# A minibinder against a HECT domain-containing protein from Percomorphaceae

The binder covered a mostly helical surface of a HECT domain-containing protein from Percomorphaceae, rich in leucine, isoleucine and valine and dotted with polar and charged residues. All structures and outcomes here came from prediction rather than measurement, and real binding may differ.

Target sequence: MSTKQQCKFNINRSAVWEGALRGFQRLSYDPNLMICVKFSDDMGKNEEGLDLGGPRREFLRLLMDTIARSAMFEGKENCKNLALDSTALRGDWYYISGRAIAVHGGPPPNFLSPTVFSLLVGNSANPALEDIADLELFEKVRKIL

Starting binder, 63 residues: SVPLAATLFFLLQVEAGPPPDDDEETEEERRRRQEIYDIQEELGREAGADDFLEDFRRWRADR

A model of the two together, with the target as the first chain:
């Protein structure tokens, strides 16, 4: 019953980010539905076959690689921290990346530093929040998250 | 630290989401979204990220 409706993503393998942007920004996108991915090539030919999970996993893998290389993240390959980047802000990378990580469904991405990983999994007792020097700001963040 | 501020900024971007179309946002939803942007400005100030903060203010001006 829960698989009757899916969010269909049409992805060109040479333009994965652009496909993700279109898919996650559609008005019909429903975060409660599974995504269903269909790849195409640069000649517009759709790959045949049902998405039994393989195309979705491949798309999300390619997307995670793209996100890890983005200006949002910096540091060692397997221990990246977030940065504040104006180009990523203007391109909606922060929002789309958060959506993609949530949909990923597997273990959290392994390129993240332990600090970033801990915050993303929703550890409300995360000691990193105590590093905020402004106690008033700390409380504001806690109330929103 | 800058990495912590950036991580909280990221989480708040996800929480706010993209601004909805004009007719799809209630007054309360808009107020909450603007509150999140205010907190994001405070995070930018704490991180000392002056250039990014200027760009963020311009980015939010139409949102």
């Amino acid at each position: 019953m829960s698989t009757k409706q899916q969010c269909k993503f049409n992805i060109n393998r040479s333009a994965v980010w652009e496909g993700a942007l279109r898919g996650f920004q559609r008005l019909s996108y429903d975060p409660n539905l599974m995504i269903c991915v269909k790849f195409s090539d640069d000649m517009g030919k759709n790959e045949e076959g049902l998405d039994l999970g393989g195309p979705r996993r491949e798309f999300l893998r390619l997307l995670m690689d793209t996100i890890a290389r983005s200006a949002m993240f910096e540091g060692k390959e397997n221990c990246k921290n977030l940065a504040l980047d104006s180009t990523a802000l203007r391109g909606d990378w922060y929002y789309i990346s958060g959506r993609a990580i949530a949909v990923h469904g597997g273990p959290p991405p392994n390129f993240l530093s332990p600090t970033v990983f801990s915050l993303l999994v929703g550890n409300s007792a995360n000691p990193a929040l105590e590093d905020i020097a402004d106690l008033e700001l700390f409380e504001k963040v806690r109330k929103i998250l | 630290s800058v990495p912590l501020a950036a991580t909280l900024f990221f989480l708040l971007q996800v929480e706010a989401g993209p601004p909805p179309d004009d007719d799809e946002e209630t007054e309360e939803e808009r107020r909450r979204r603007q509150e999140i942007y205010d907190i994001q400005e405070e995070l930018g100030r704490e991180a000392g990220a002056d250039d990014f903060l200027e760009d963020f203010r311009r980015w939010r001006a139409d949102r």

In the starting model, the binder's first helix set Phe10 against target Leu82, Tyr94, Ser97, Gly98 and Leu120. Its second helix ran along target Leu137, Lys140 and Ile144, and its third covered the target from Leu84 to Arg90. Each round applied substitutions to the running best, initially this design.

Round 1. In the T7R+L43G+E46P variant, predicted recognition of the target was far poorer. Binder Thr7 had rested on target Leu82 and Leu119, while binder Leu43 and Glu46 had covered target Leu137. The variant could not be placed reliably, so its contacts were unknown. Crowding by arginine, or weakening of the second helix by glycine and proline, may have been responsible.

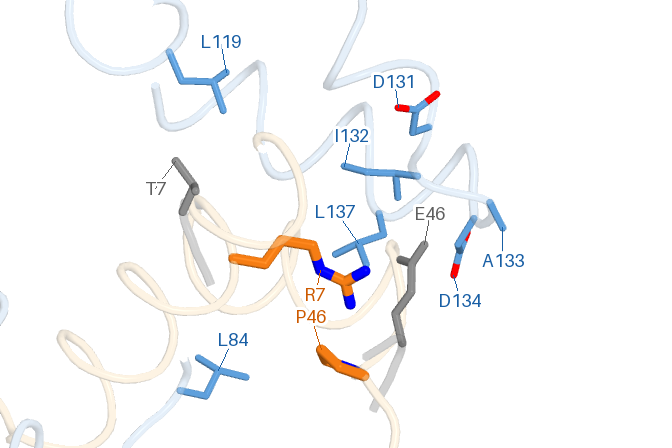
E46P and T7R, overlaid on the earlier pose near target Leu119, Ala133 and Leu137, with old side chains gray, new ones orange and target residues blue. Only one of the repeated predictions is pictured each time, with dashes for its possible hydrogen bonds; only those that persist from model to model count as bonds in the text.

Round 2. The L8F+F10W+Q13M variant was expected to bind far less tightly than the running best. Binder Leu8 had contacted target Leu129, Ile132 and Val141, and binder Phe10 and Gln13 had shared target Tyr94. No dependable binding arrangement emerged. Enlarging two nearby interface residues may have overfilled the space, but no single substitution could be blamed.

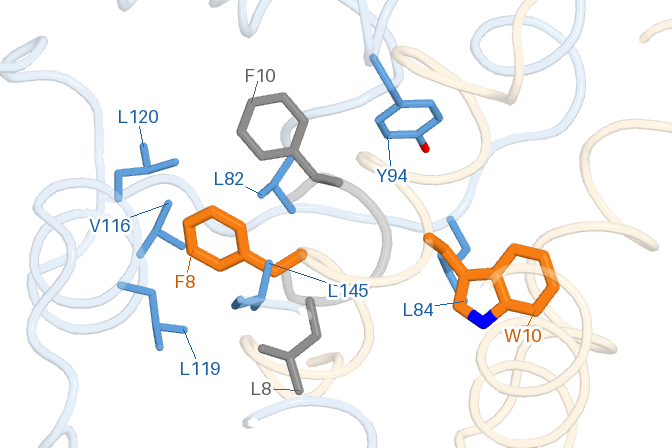
L8F and F10W, overlaid on the earlier pose near target Leu82, Tyr94 and Leu120.

Round 3. The predicted interface of L8I+E46Q was about as good as that of the running best, which stayed in place. Binder Ile8 kept all of leucine's partners, as suited a nonpolar residue of equal size. Binder Gln46 hydrogen-bonded to target Asp134 instead of the Ala133 backbone, and binder Glu42 lost its salt bridge to target Lys140.

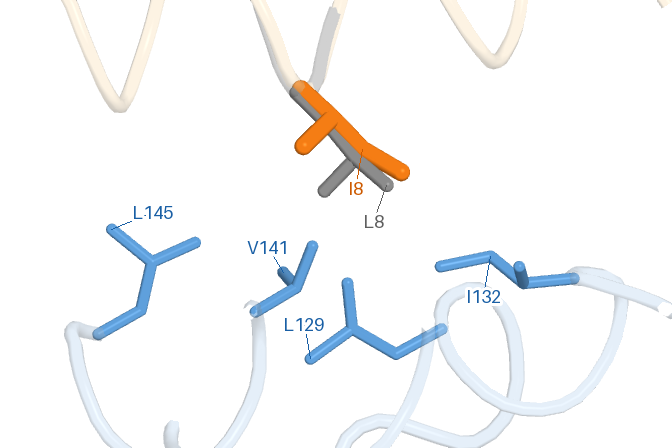
L8I beside target Leu129, Ile132 and Val141.

Round 4. The T7S+G44L variant looked, in the model, like a better binder and became the running best. Binder Ser7 only grazed target Leu82, Val116 and Leu119, while binder Leu44 reached target Leu84, where glycine had made no lasting contact. Binder Val14 also gained target Gly98. Either the added nonpolar contact or a resettling of the first helix could have helped.

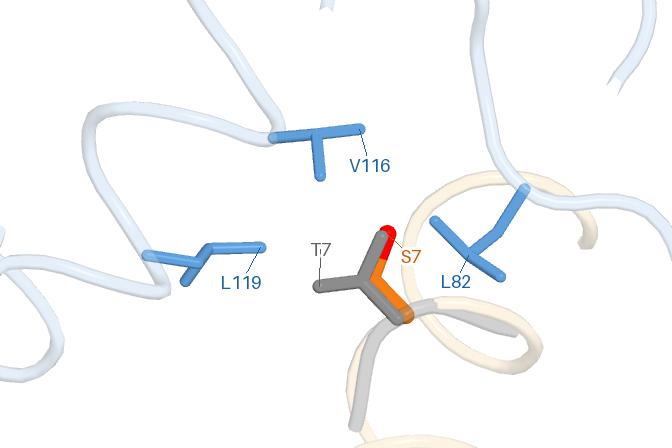
T7S beside target Leu82, Val116 and Leu119.

Round 5. In the L11K variant, predicted recognition of the target was better, and the substitution was carried forward. Binder Lys11, in the first helix, kept leucine's contacts with target Leu119, Leu120 and Leu145 and added a hydrogen bond to the Leu119 backbone. Its hydrocarbon stem apparently stood in for leucine while its amino group reached a carbonyl.

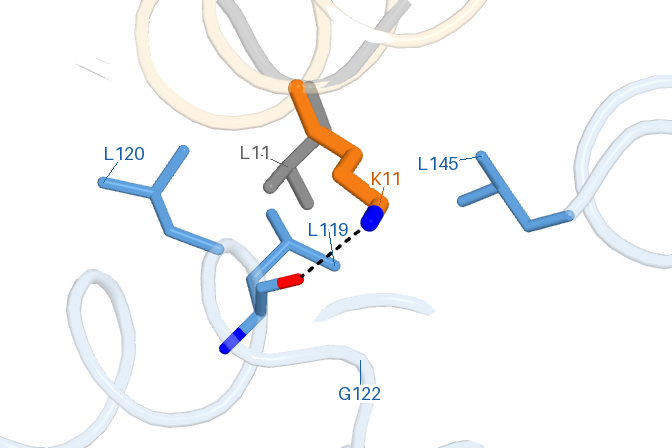
L11K beside target Leu119, Leu120 and Leu145.

Round 6. The P3Q+E24D+R63L variant was expected to bind more tightly and became the running best. Unlike proline, binder Gln3 engaged a target loop, lying against Asn81 and hydrogen-bonding to the Leu82 backbone. In the binder's loops, Asp24 gained target Leu27, and Leu63 gave up arginine's faint contact with target Asp92. The new hydrogen bond was a plausible contributor, though it was not tested alone.

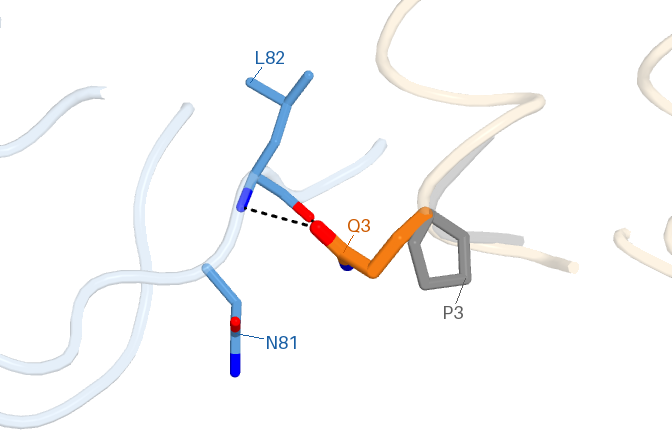
P3Q beside target Asn81 and Leu82.

Round 7. The computed interface of S7P+K11R roughly equalled that of the running best, and neither substitution was kept. Binder Pro7 sat against target Leu82 and Val116, and binder Arg11 preserved the hydrogen bond to target Leu119. Binder Gln3 lost its hydrogen bond, perhaps offsetting the extra packing.

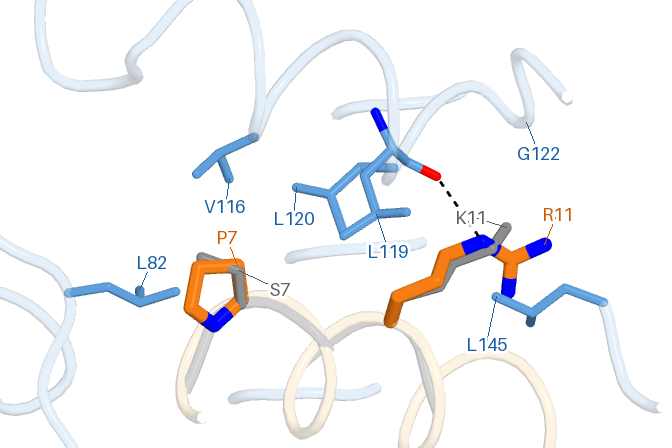
K11R and S7P beside target Leu82, Val116, Leu119 and Leu145.

Round 8. As modelled, W59Y looked like neither a better nor a worse binder and was not adopted. In the binder's third helix, Tyr59 covered target Leu89 and Arg90 as tryptophan had, suggesting that the smaller ring sufficed. Binder Asp62 gained a salt bridge to target Arg90, while binder Arg32 lost a hydrogen bond to target Ile144.

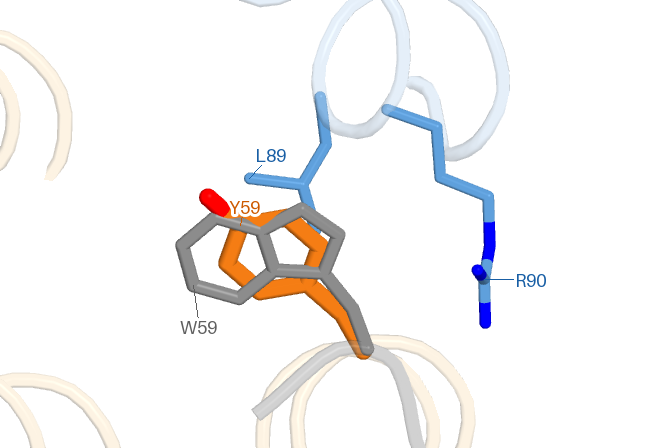
W59Y beside target Leu89 and Arg90.

Round 9. In the L44A variant, predicted recognition was intact, and the running best was unchanged. Binder Ala44 merely brushed target Leu84, against which leucine had packed. A large side chain therefore seemed unnecessary here, which cautioned against crediting the gain in round 4 to that contact.

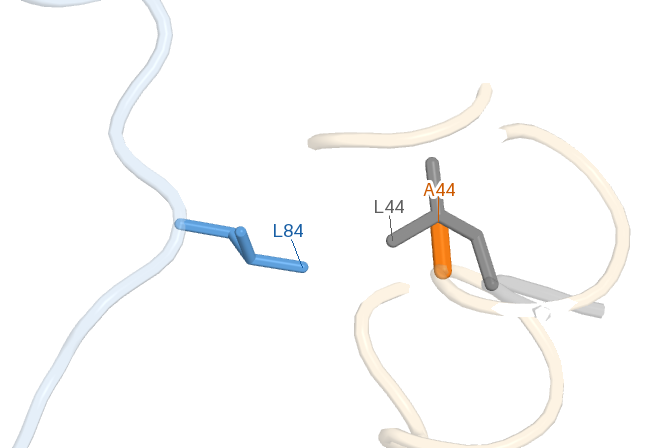
L44A beside target Leu84.

Round 10. The F52V variant was expected to bind far less tightly than the running best. Binder Phe52, in the third helix, had spanned target Leu84, Asp85, Ser86 and Leu89, whereas valine reached only Leu84. Binder Gln3, Phe10 and Asp24 also lost contacts, suggesting that the broad ring helped seat the whole binder.

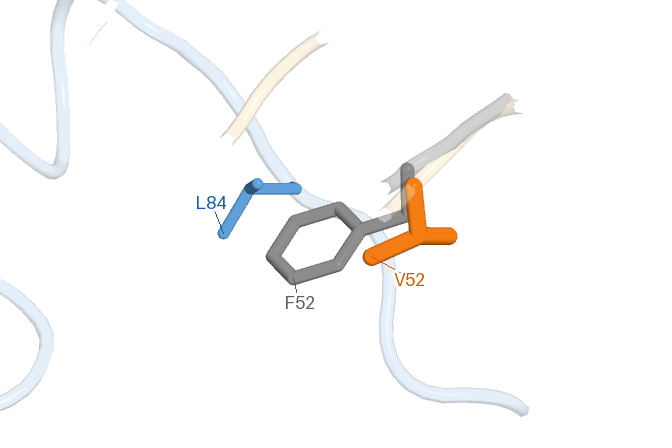
F52V beside target Leu84, with the old binder overlaid on the new pose.

Round 11. The predicted interface of L8A+D55S was far worse than that of the running best. Binder Leu8 had lain against target Leu119 and Ile132, but alanine made no consistent contact. Binder Ser55 kept aspartate's hydrogen bond to target Ser86, though not its packing. Lost nonpolar bulk at position 8 seemed the likelier cause, although the two changes were not separated.

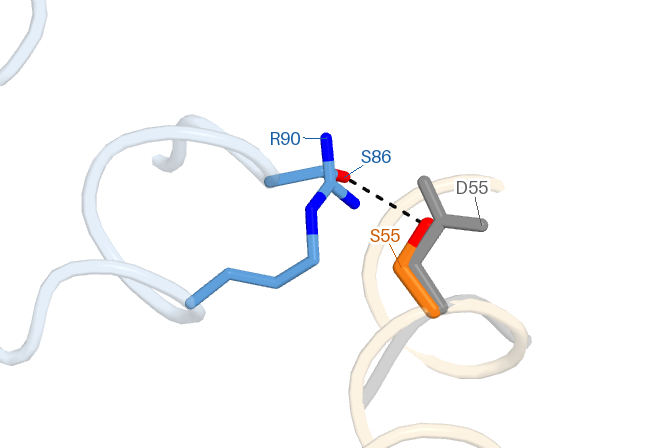
D55S beside target Ser86 and Arg90.

Round 12. The P19N variant looked, by prediction, about as good a binder as the running best and was not kept. In the binder's loop, Pro19 had only skimmed target Asp92. Asparagine hydrogen-bonded to the backbones of target Leu89 and Arg90 and, through its own backbone, to target Asp92. These bonds may simply have replaced bonds to water.

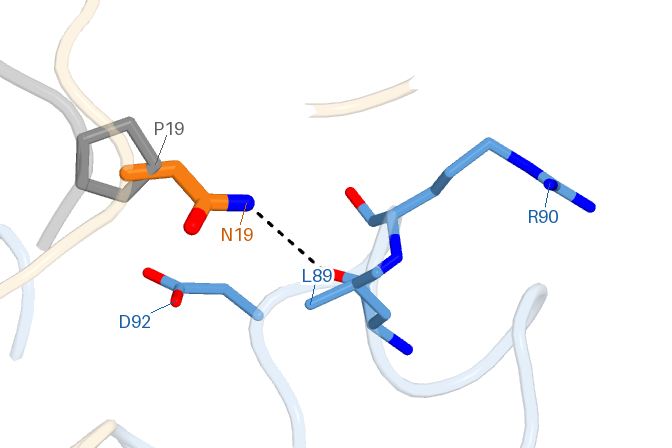
P19N beside target Leu89, Arg90 and Asp92.

Round 13. In the Q3F+K11R variant, computed recognition was about the same, so the running best stood. Binder Phe3 left target Asn81 and Leu82 for Ser113, Thr115 and Val116, apparently trading a hydrogen bond for comparable packing. Binder Arg11 reproduced lysine's contacts with target Leu119 and Leu145.

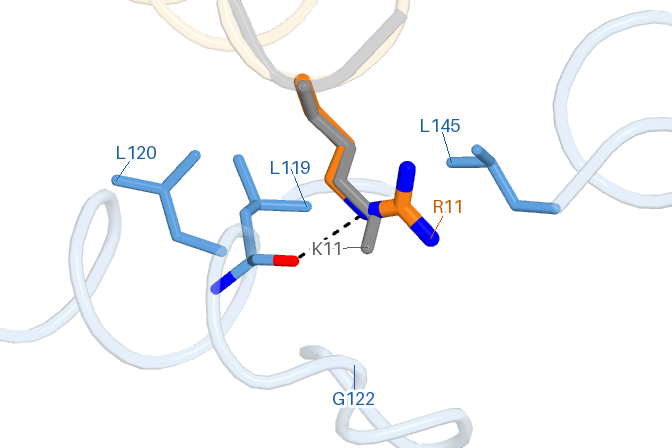
K11R beside target Leu119, Leu120 and Leu145.

Round 14. The L8V+D55Y variant was expected to bind less tightly than the running best. Binder Val8 touched target Val141 in place of Leu119 and Ile132. Binder Tyr55 stayed against target Ser86 but lacked aspartate's hydrogen bond. Valine's shorter reach, the missing bond or both could have explained the decline.

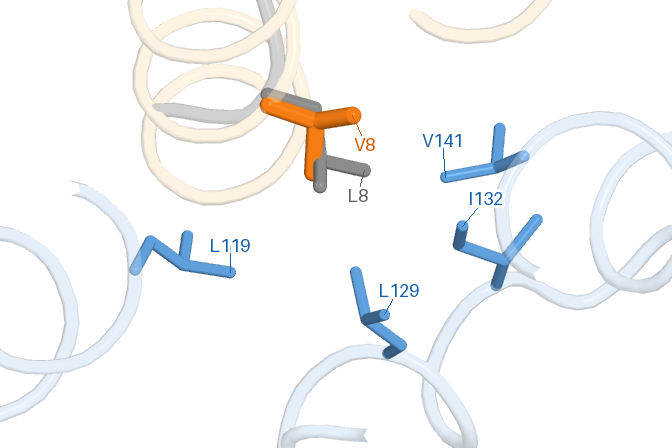
L8V beside target Leu119, Ile132 and Val141.

Round 15. The modelled interface of L4F+F10W was on a par with that of the running best, and the pair was not retained. Binder Phe4 kept target Asp131 and Ile132 but lost Ala128. Binder Trp10 added target Met72, Phe73, Ile101 and Leu112 to phenylalanine's partners and hydrogen-bonded to target Ser97 and the Tyr94 backbone. The contacts did not explain the lack of gain, but tryptophan fitted in this setting, making it a doubtful sole cause of the result in round 2.

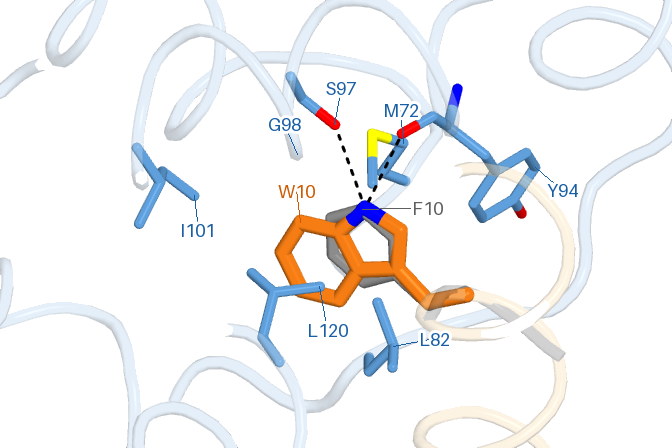
F10W beside target Met72, Tyr94, Ser97 and Ile101.

Round 16. The R32Y+I39M+W59F variant looked like a far worse binder in the prediction. In the binder's second helix, Tyr32 lay against target Ile144 without arginine's hydrogen bond to its backbone, and Met39 added target Leu137 and Val141. Binder Phe59 kept target Leu89 but lost Arg90, and several contacts of the first helix shifted. Any of these changes might have contributed.

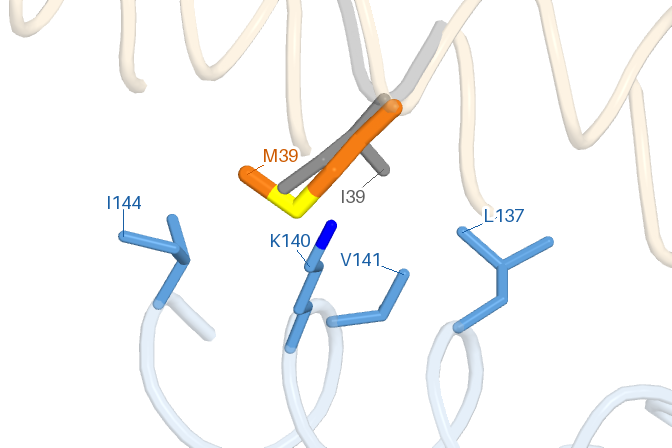
I39M beside target Leu137, Lys140, Val141 and Ile144.

The overall best was the design from round 6, which carried P3Q+T7S+L11K+E24D+G44L+R63L. It was predicted to bind far better than the start, with a confidently modelled interface.

Final sequence: SVQLAASLFFKLQVEAGPPPDDDDETEEERRRRQEIYDIQEELLREAGADDFLEDFRRWRADL

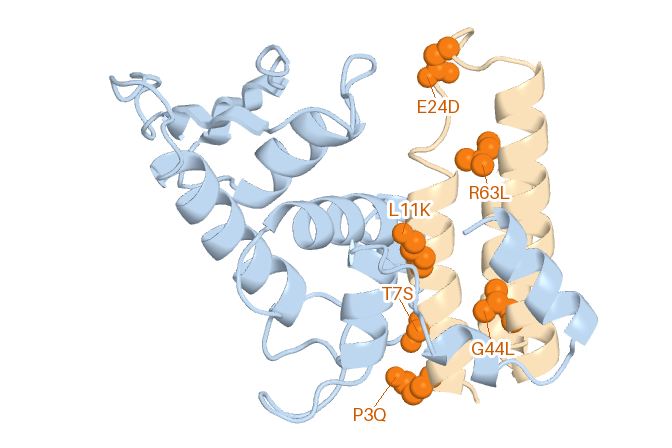
The final complex, with the target pale blue, the binder pale orange and side chains that differ from the start as orange spheres.

The predictions favored a binder anchored by nonpolar side chains: a broad ring at position 52 over target Leu84 to Leu89, phenylalanine or tryptophan at 10 beside target Tyr94, and probably leucine or isoleucine at 8 against target Ile132. They also favored lysine or arginine at binder position 11, long enough both to pack and to hydrogen-bond to the target backbone. Among the binder's other positions, 3 accepted glutamine or phenylalanine, 7 small residues, 44 leucine or alanine, and 59 tryptophan or tyrosine. The clearest change to avoid was shrinking binder Phe52. On evidence from combined substitutions only, the predictions also disfavored shrinking binder Leu8, placing arginine at 7, putting glycine and proline into the second helix, and removing the hydrogen bonds of binder Arg32 or Asp55.